Engineer: The target is a universal stress protein: MPIPHSTVLVALDHSENALEAARQAAALAQAMGTGLVLLHVFEGHPEELLELEQMPERFEGVVHLSDEEIAKAAERGSRKLFARIRQALPDFAGPVEEVWLTGQPADALLAYCRAHPDSLLVVGRRGQSRLRSLLLGSVSEALVRQADCPVLVISPS

The starting minibinder is: WLLEVEADRAYSVDVGGATLFVPESHADNSVIPLPFAAIDPDNSVTVRVRDEDPDDDDDDLELHLSARRGDRIVPARVTVPDPDDPPEVTLELR

Structure prediction before any mutation:
């Protein structure tokens, strides 16, 4: 008996691999007649803020960003990422949910999958790091080892 | 076409340039749509299967595969006797 109610989840970062993973996830969701969930884990590091073009004002010495400023940067950055991805999926007609999470990427994704056990998680083989073609990135390796849901790993074309 | 898979432990399947990893909790009932890009010009699909939870008892992993489209069913059985040499299985889709 087939599994009729899987939801397709795709984990996104700012790499080109994420765009291909999103395309494959959308094609699978369309073929299965399910919804698509775009997931992004925002870590809040200054490097991540610069990469998202969410630049805090430069501060010298004693000033740091407020929790509200960090949250606004995360929301704006995540919305920008999701918009870019949505532009690459013009043929997907099903429902799309956009979810951003915070914390360590593997931990956040594992917790999300545990809360949604009927889901298929789509990830790229590697994120923003490593060029070694035969190795999984640290996030995808953790997901393959620990996830309680099926994980589809997309190789770069 | 849908690829339906039943197995007794965690496994992975290479198909169409992607790898599906299935944990033991989902191993006995998994469904994968076969995109057109995974189907070869001769109307077949080839998958490579790996045992992802090898036990020390050396029992072979056995998978029951079925490609299904409506009433059309193409069954196959795959035994993975050596985790270091994962077999390929070709299904002829008519």
């Amino acid at each position: 008996m087939p599994i009729p109610h899987s939801t397709v989840l795709v984990a996104l970062d700012h790499s080109e691999n994420a765009l291909e993973a999103a395309r494959q996830a959308a094609a699978l969701a369309q073929a299965m007649g399910t919804g698509l969930v775009l997931l992004h884990v925002f870590e809040g590091h200054p490097e991540e803020l610069l990469e998202l073009e969410q630049m805090p004002e430069r501060f010298e010495g004693v000033v740091h960003l407020s929790d509200e400023e960090i949250a606004k940067a995360a929301e704006r950055g995540s919305r920008k990422l999701f918009a870019r991805i949505r532009q690459a999926l013009p043929d997907f007609a099903g429902p799309v949910e956009e979810v951003w999470l915070t914390g360590q990427p593997a931990d956040a994704l594992l917790a999300y999958c545990r809360a949604h056990p009927d889901s298929l998680l789509v990830v790229g083989r590697r994120g923003q790091s490593r060029l070694r073609s035969l190795l999984l990135g640290s996030v995808s390796e953790a997901l393959v080892r620990q996830a309680d849901c099926p994980v589809l790993v997309i190789s770069p074309s | 076409w849908l690829l339906e898979v039943e197995a007794d432990r965690a496994y992975s399947v290479d198909v169409g340039g992607a790898t599906l990893f299935v944990p033991e909790s989902h191993a006995d009932n998994s469904v994968i749509p076969l995109p057109f890009a995974a189907i070869d010009p001769d109307n077949s699909v080839t998958v490579r299967v790996r045992d992802e939870d090898p036990d020390d008892d050396d029992d072979d992993l056995e998978l029951h595969l079925s490609a299904r489209r409506g009433d059309r069913i193409v069954p196959a059985r795959v035994t993975v006797p050596d985790p270091d040499d994962p077999p390929e299985v070709t299904l002829e889709l008519r």

Analyst: None of these binders has been made or tested; structures and binding effects are all predictions.

Engineer: Is the binder likely to gain or lose affinity with Gly17→Asn/Phe36→Asp/Ser66→Arg?

Analyst: It is likely to gain a great deal. Loop residue Gly17 only grazes target Ser155, whereas Asn17 hydrogen-bonds to that residue's backbone and to target Gln24. Positions 36 and 66 make no lasting contact before or after, so asparagine is the plausible contributor. This becomes the parent sequence.

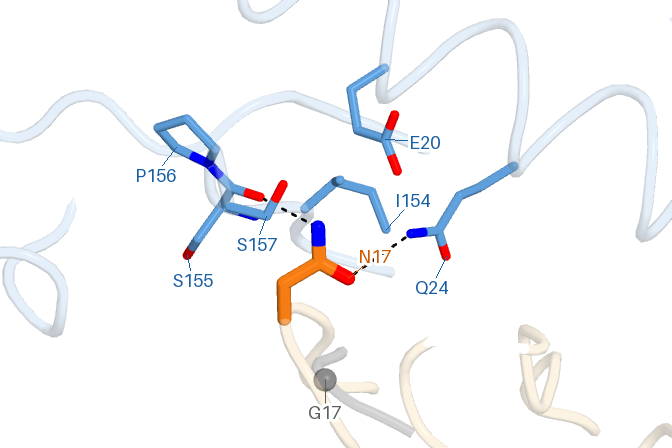
Gly17→Asn near target Gln24 and Ser155, with the old side chain gray, the new orange and target residues blue. In every panel, a dashed line is a polar contact in that particular model; the text follows the consensus of the predictions, so the two can differ.

Engineer: Does Val22→Leu/Pro23→Val/Ser25→Lys enhance binding?

Analyst: No, predicted binding falls sharply. Strand residue 22 shifts from target Pro150 to Leu152. Val23 gains backbone bonding to target Val151 but loses proline's fit against Asp148, Cys149 and Pro150, while Lys25 drops serine's bond to the target's Asp148 backbone.

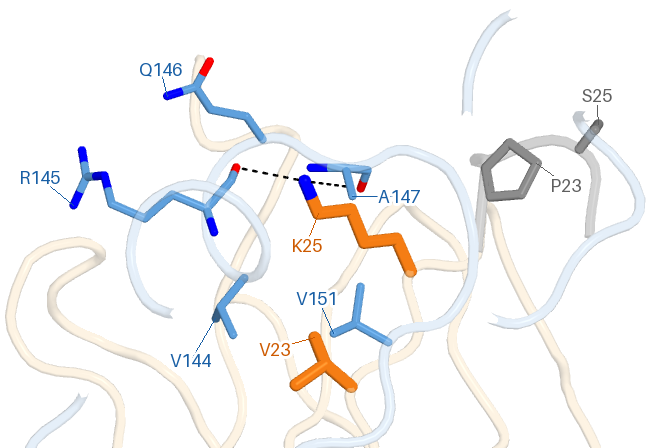
Pro23→Val/Ser25→Lys near target Val144, Ala147 and Val151, with the old binder laid onto the new pose.

Engineer: Should Leu2→Val/Ile32→Trp be avoided?

Analyst: Yes, modelled binding drops. The binder's Leu2 rests against target Ala31, and its Ile32 against target Leu152. Neither replacement keeps a stable contact, perhaps because valine is too short and tryptophan too bulky.

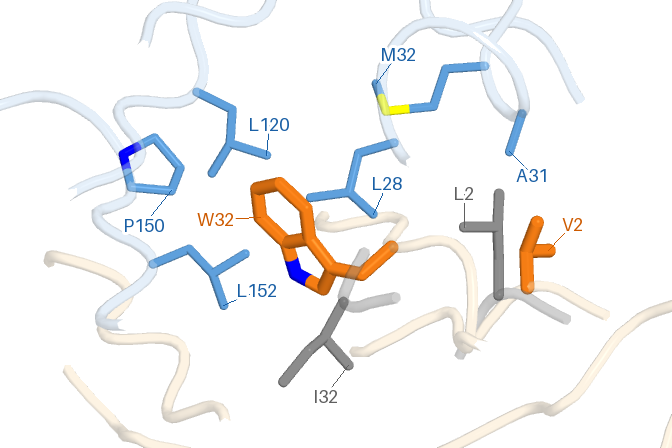
Leu2→Val/Ile32→Trp near target Ala31 and Leu152.

Engineer: Assess whether Asn17→Arg/Thr19→Trp gains or loses affinity.

Analyst: It likely loses affinity. Arg17 reaches target Ser157 but gives up the bond to Gln24. Trp19 keeps threonine's backbone pairing with target Val153 and adds contact with Leu135, so extra contact need not mean better predicted binding.

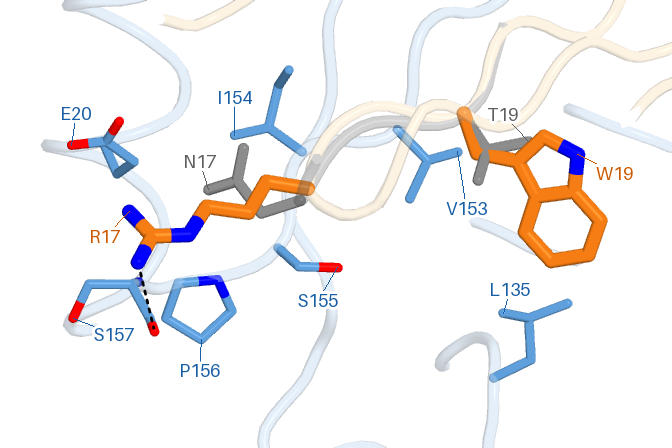
Asn17→Arg/Thr19→Trp near target Leu135, Val153 and Ser157.

Engineer: Does Pro23→Asn/Val31→Ala improve binding?

Analyst: No, it is predicted to reduce it. Asn23 trades proline's packing along target residues 148 to 150 for a hydrogen bond to the Ala147 backbone. Strand residue 31 loses its hold on target Pro4. Either edit could be responsible.

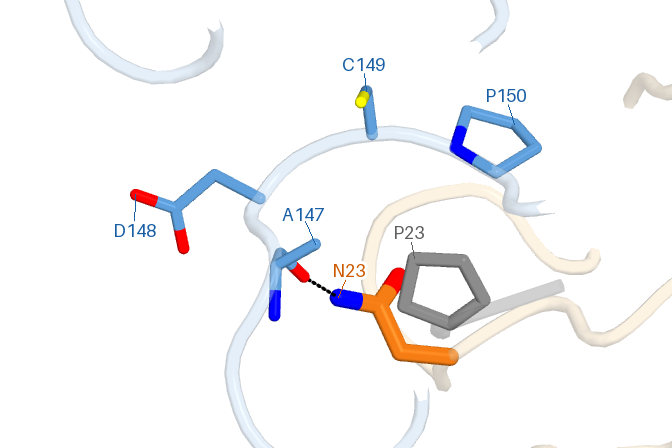
Pro23→Asn near target Ala147, Asp148, Cys149 and Pro150.

Engineer: Should we avoid Glu4→Pro/Leu20→Tyr/Phe21→Asp?

Analyst: Yes, predicted binding collapses, and no reliable placement emerges. In the parent sequence, Leu20 lies against target Leu152, and Phe21 covers target Val144 and Val153 while pairing with the Val151 backbone. Aspartate probably suits that nonpolar patch poorly. Glu4 has no lasting target contact, but proline could disrupt its strand.

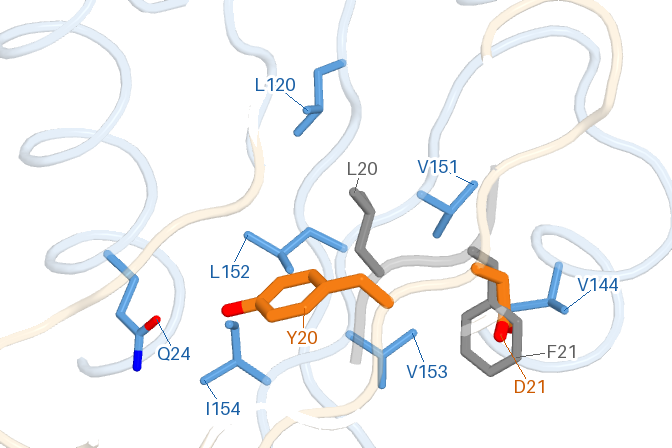
Leu20→Tyr/Phe21→Asp near target Val144, Leu152 and Val153, with the variant laid onto the parent sequence's pose.

Engineer: Is Asn17→Ile/Val31→Ile/Arg68→Phe likely to gain or lose affinity?

Analyst: It is likely to lose heavily. Ile17 keeps backbone pairing with target Ser155, but its side chain cannot hydrogen-bond to Gln24. Ile31 still meets target Pro4, while Phe68 loses arginine's contact with target Met1.

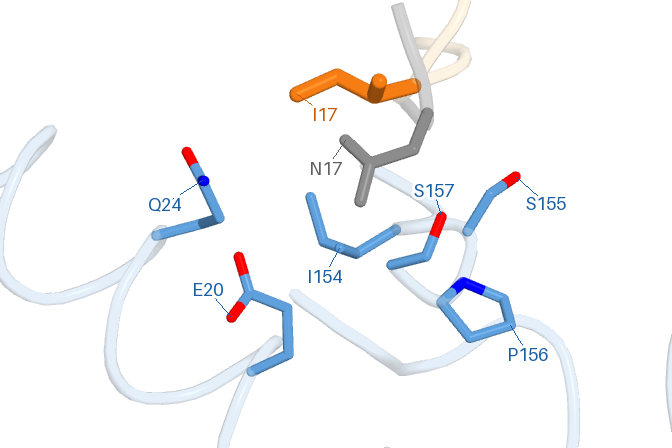
Asn17→Ile near target Gln24 and Ser155.

Engineer: Does Thr19→Trp/His26→Asn enhance binding?

Analyst: No, computed binding weakens. Loop residue His26 hydrogen-bonds to the backbones of target Pro117 and Asp148; the shorter asparagine keeps only the contact with Pro150. Trp19 preserves strand pairing, but the binder's Asn17 loses its bond to target Gln24.

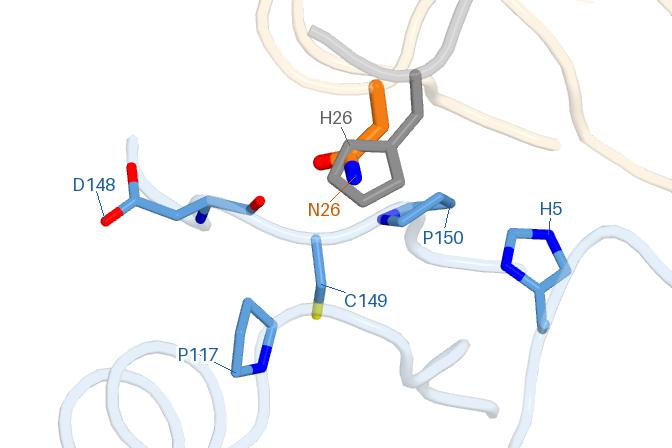
His26→Asn near target Pro117, Asp148 and Pro150.

Engineer: Should Asn17→Ala/Arg68→Glu be avoided?

Analyst: Yes, predicted binding drops steeply. Ala17 still bonds to target Ser155 through its backbone but has no polar side chain for Gln24. Glu68 only brushes target Met1, where arginine makes firmer contact.

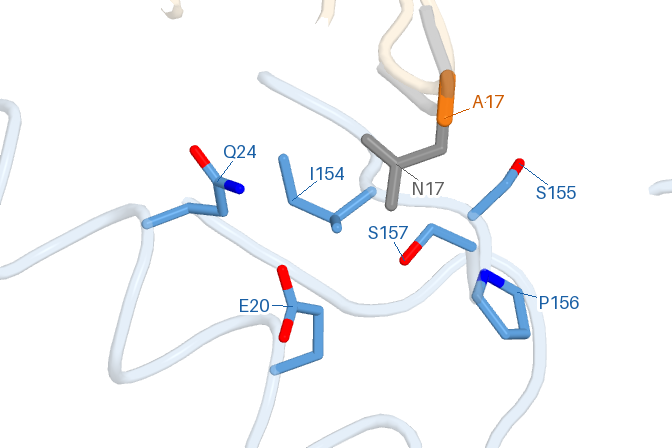
Asn17→Ala near target Gln24 and Ser155.

Engineer: Assess the likely change in affinity with Val31→Thr/Pro33→Ile.

Analyst: A loss is likely. Thr31 gives up valine's packing against target Pro4 and sits loosely near Leu28, Met32 and Leu120, a nonpolar setting for a hydroxyl. Strand residue 33 moves from target Leu28 and Leu152 to Ala27, and the binder's Ile32 leaves target Leu152.

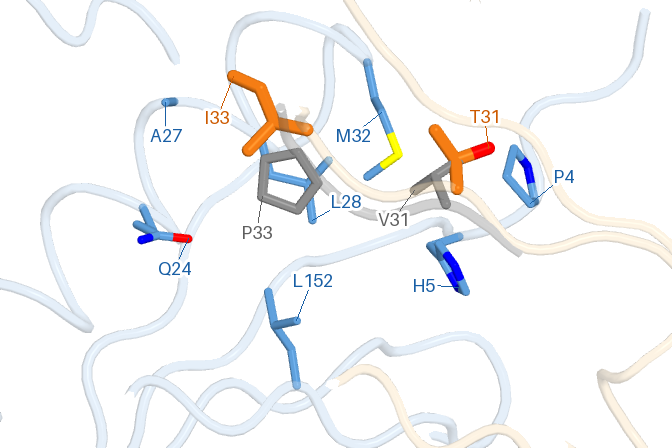
Val31→Thr/Pro33→Ile near target Pro4, Ala27 and Leu28.

Engineer: Does Asn17→Gly/Asp36→Phe strengthen binding?

Analyst: No, it greatly reduces predicted binding. Gly17 retains backbone bonds to target Ser155 but loses Gln24, and position 36 stays off the interface. These reversions leave only Arg66 from the first step, so that edit alone does not account for the gain.

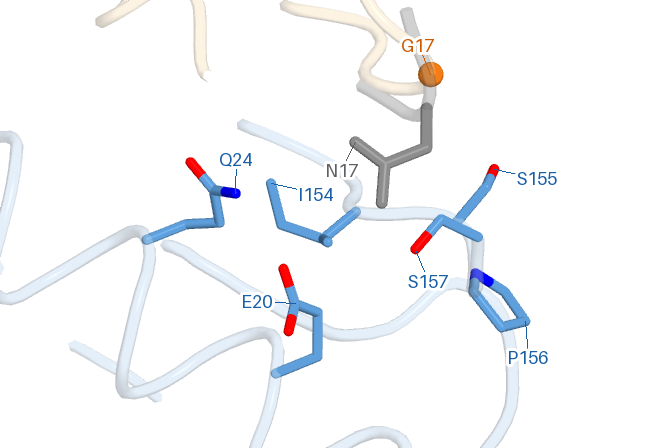
Asn17→Gly near target Gln24 and Ser155.

Engineer: Should we avoid Val31→Ala/Pro33→Ile?

Analyst: No, it boosts predicted binding and becomes the parent sequence. Ala31 loosens valine's contact with target Pro4, and Ile33 again moves to target Ala27. The binder's Leu2 gains contact with target Met32, and its Asn29 bonds to the target's Pro2 backbone. Only position 31 differs from the Val31→Thr/Pro33→Ile step, so alanine outperforms threonine here, possibly because this site disfavors a hydroxyl.

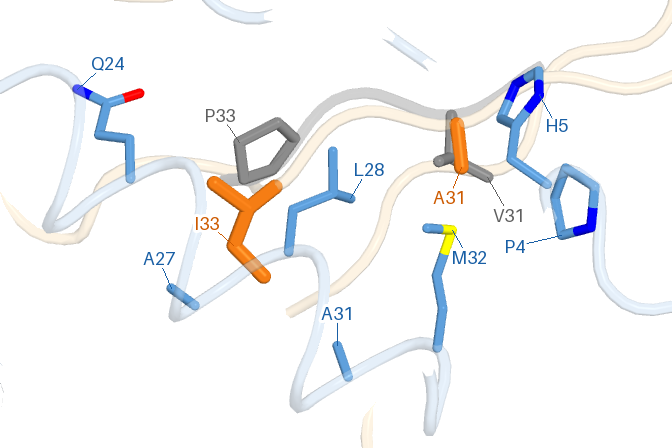
Val31→Ala/Pro33→Ile near target Pro4, Ala27 and Met32.

Engineer: Is Glu4→Asp/Ala31→Met likely to gain or lose affinity?

Analyst: Likely neither; affinity probably holds. Asp4 touches target Met1, as Glu4 now does. Met31 reaches target Pro4 and Met32, which alanine only skims, but the binder's Leu2 loses target Met32. The site apparently tolerates a longer nonpolar side chain. The parent sequence stays.

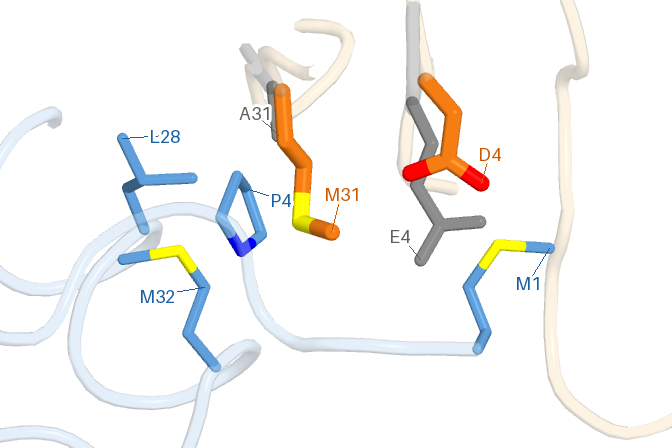
Glu4→Asp/Ala31→Met near target Met1, Pro4 and Met32.

Engineer: Does Ile32→Met/Arg94→Gly enhance binding?

Analyst: Yes, it is predicted to, and both edits join the parent sequence. The binder's Met32 lies against target Leu152 just as isoleucine does, and terminal position 94 has no stable contact either way. The contacts do not explain the gain.

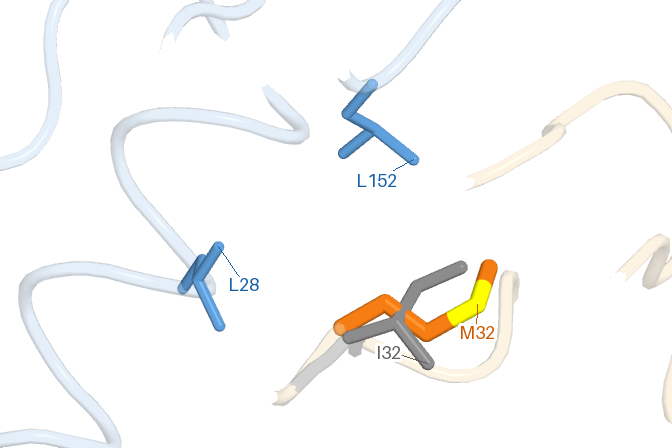
Ile32→Met near target Leu28 and Leu152.

Engineer: Should Leu20→Ala/Val22→Phe/Pro23→Leu be avoided?

Analyst: Yes, modelled binding plunges, with no dependable bound arrangement. The original residues cover target Leu152 and residues 148 to 150. Shrinking one side chain while enlarging the others probably spoils that fit, though their effects cannot be separated.

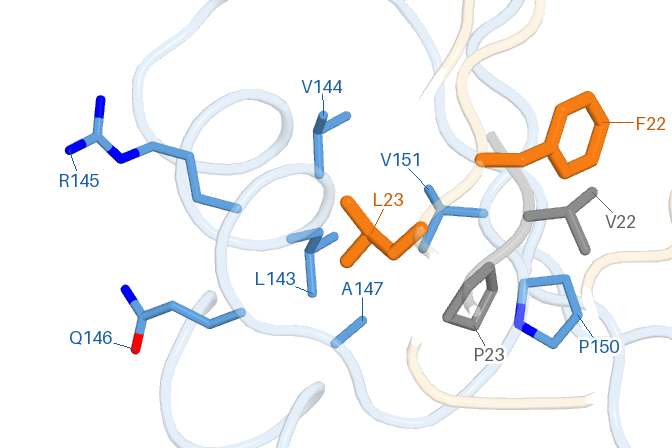
Val22→Phe/Pro23→Leu near target Val144, Pro150 and Val151.

Engineer: Assess whether His26→Trp/Pro35→Thr gains or loses affinity.

Analyst: It likely loses affinity. Trp26 keeps contact with target His5 and Pro150 and adds Asp118, but forfeits histidine's bonds to the Pro117 and Asp148 backbones. Loop residue 35 loses a faint contact with target Gln24. As with Asn26, the missing hydrogen bonds are a plausible cause.

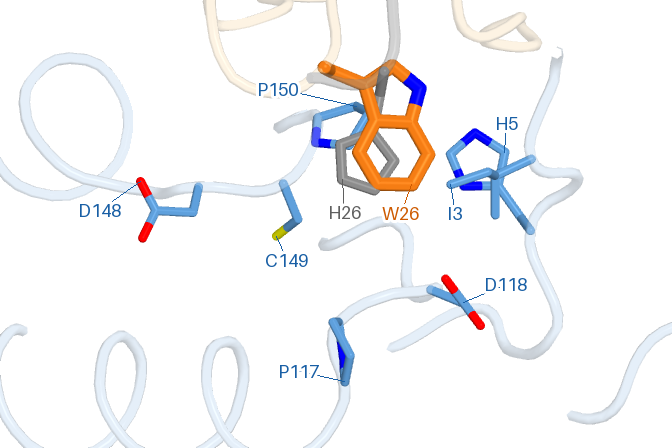
His26→Trp near target His5, Pro117, Asp118, Asp148 and Pro150.

Engineer: Which design comes out best?

Analyst: The one carrying Gly17→Asn/Val31→Ala/Ile32→Met/Pro33→Ile/Phe36→Asp/Ser66→Arg/Arg94→Gly. It is predicted to bind far better than the starting design, with a confidently modelled interface.

Its sequence is: WLLEVEADRAYSVDVGNATLFVPESHADNSAMILPDAAIDPDNSVTVRVRDEDPDDDDDDLELHLRARRGDRIVPARVTVPDPDDPPEVTLELG

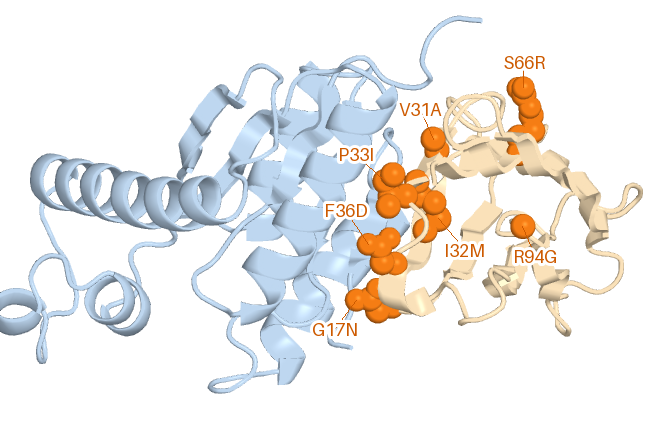
The final complex, with the target pale blue, the binder pale orange and side chains that differ from the start as orange spheres.

Engineer: What does this target want from a binder?

Analyst: The predictions favor a strand that pairs with the target's backbone, through binder residues 17, 19 and 21 against target Ser155, Val153 and Val151. Nonpolar side chains line it: Leu20 against target Leu152, Phe21 over Val144 and Val153, and Val22 and Pro23 around Pro150.

They also favor precisely placed polar groups on the binder: Asn17 for target Gln24, Ser25 for the Asp148 backbone, and His26 for the Pro117 and Asp148 backbones. Nearby, the binder's Leu2, Met32 and Ile33 supply nonpolar contact with target Ala31, Leu152 and Ala27 respectively, and binder position 31 accepts alanine or methionine.

They disfavor replacing the binder's Asn17, Pro23 or His26, putting charge at 21 or threonine at 31, and adding tryptophan at 19 or 32. Every step combines edits, so most of these individual preferences remain inferences.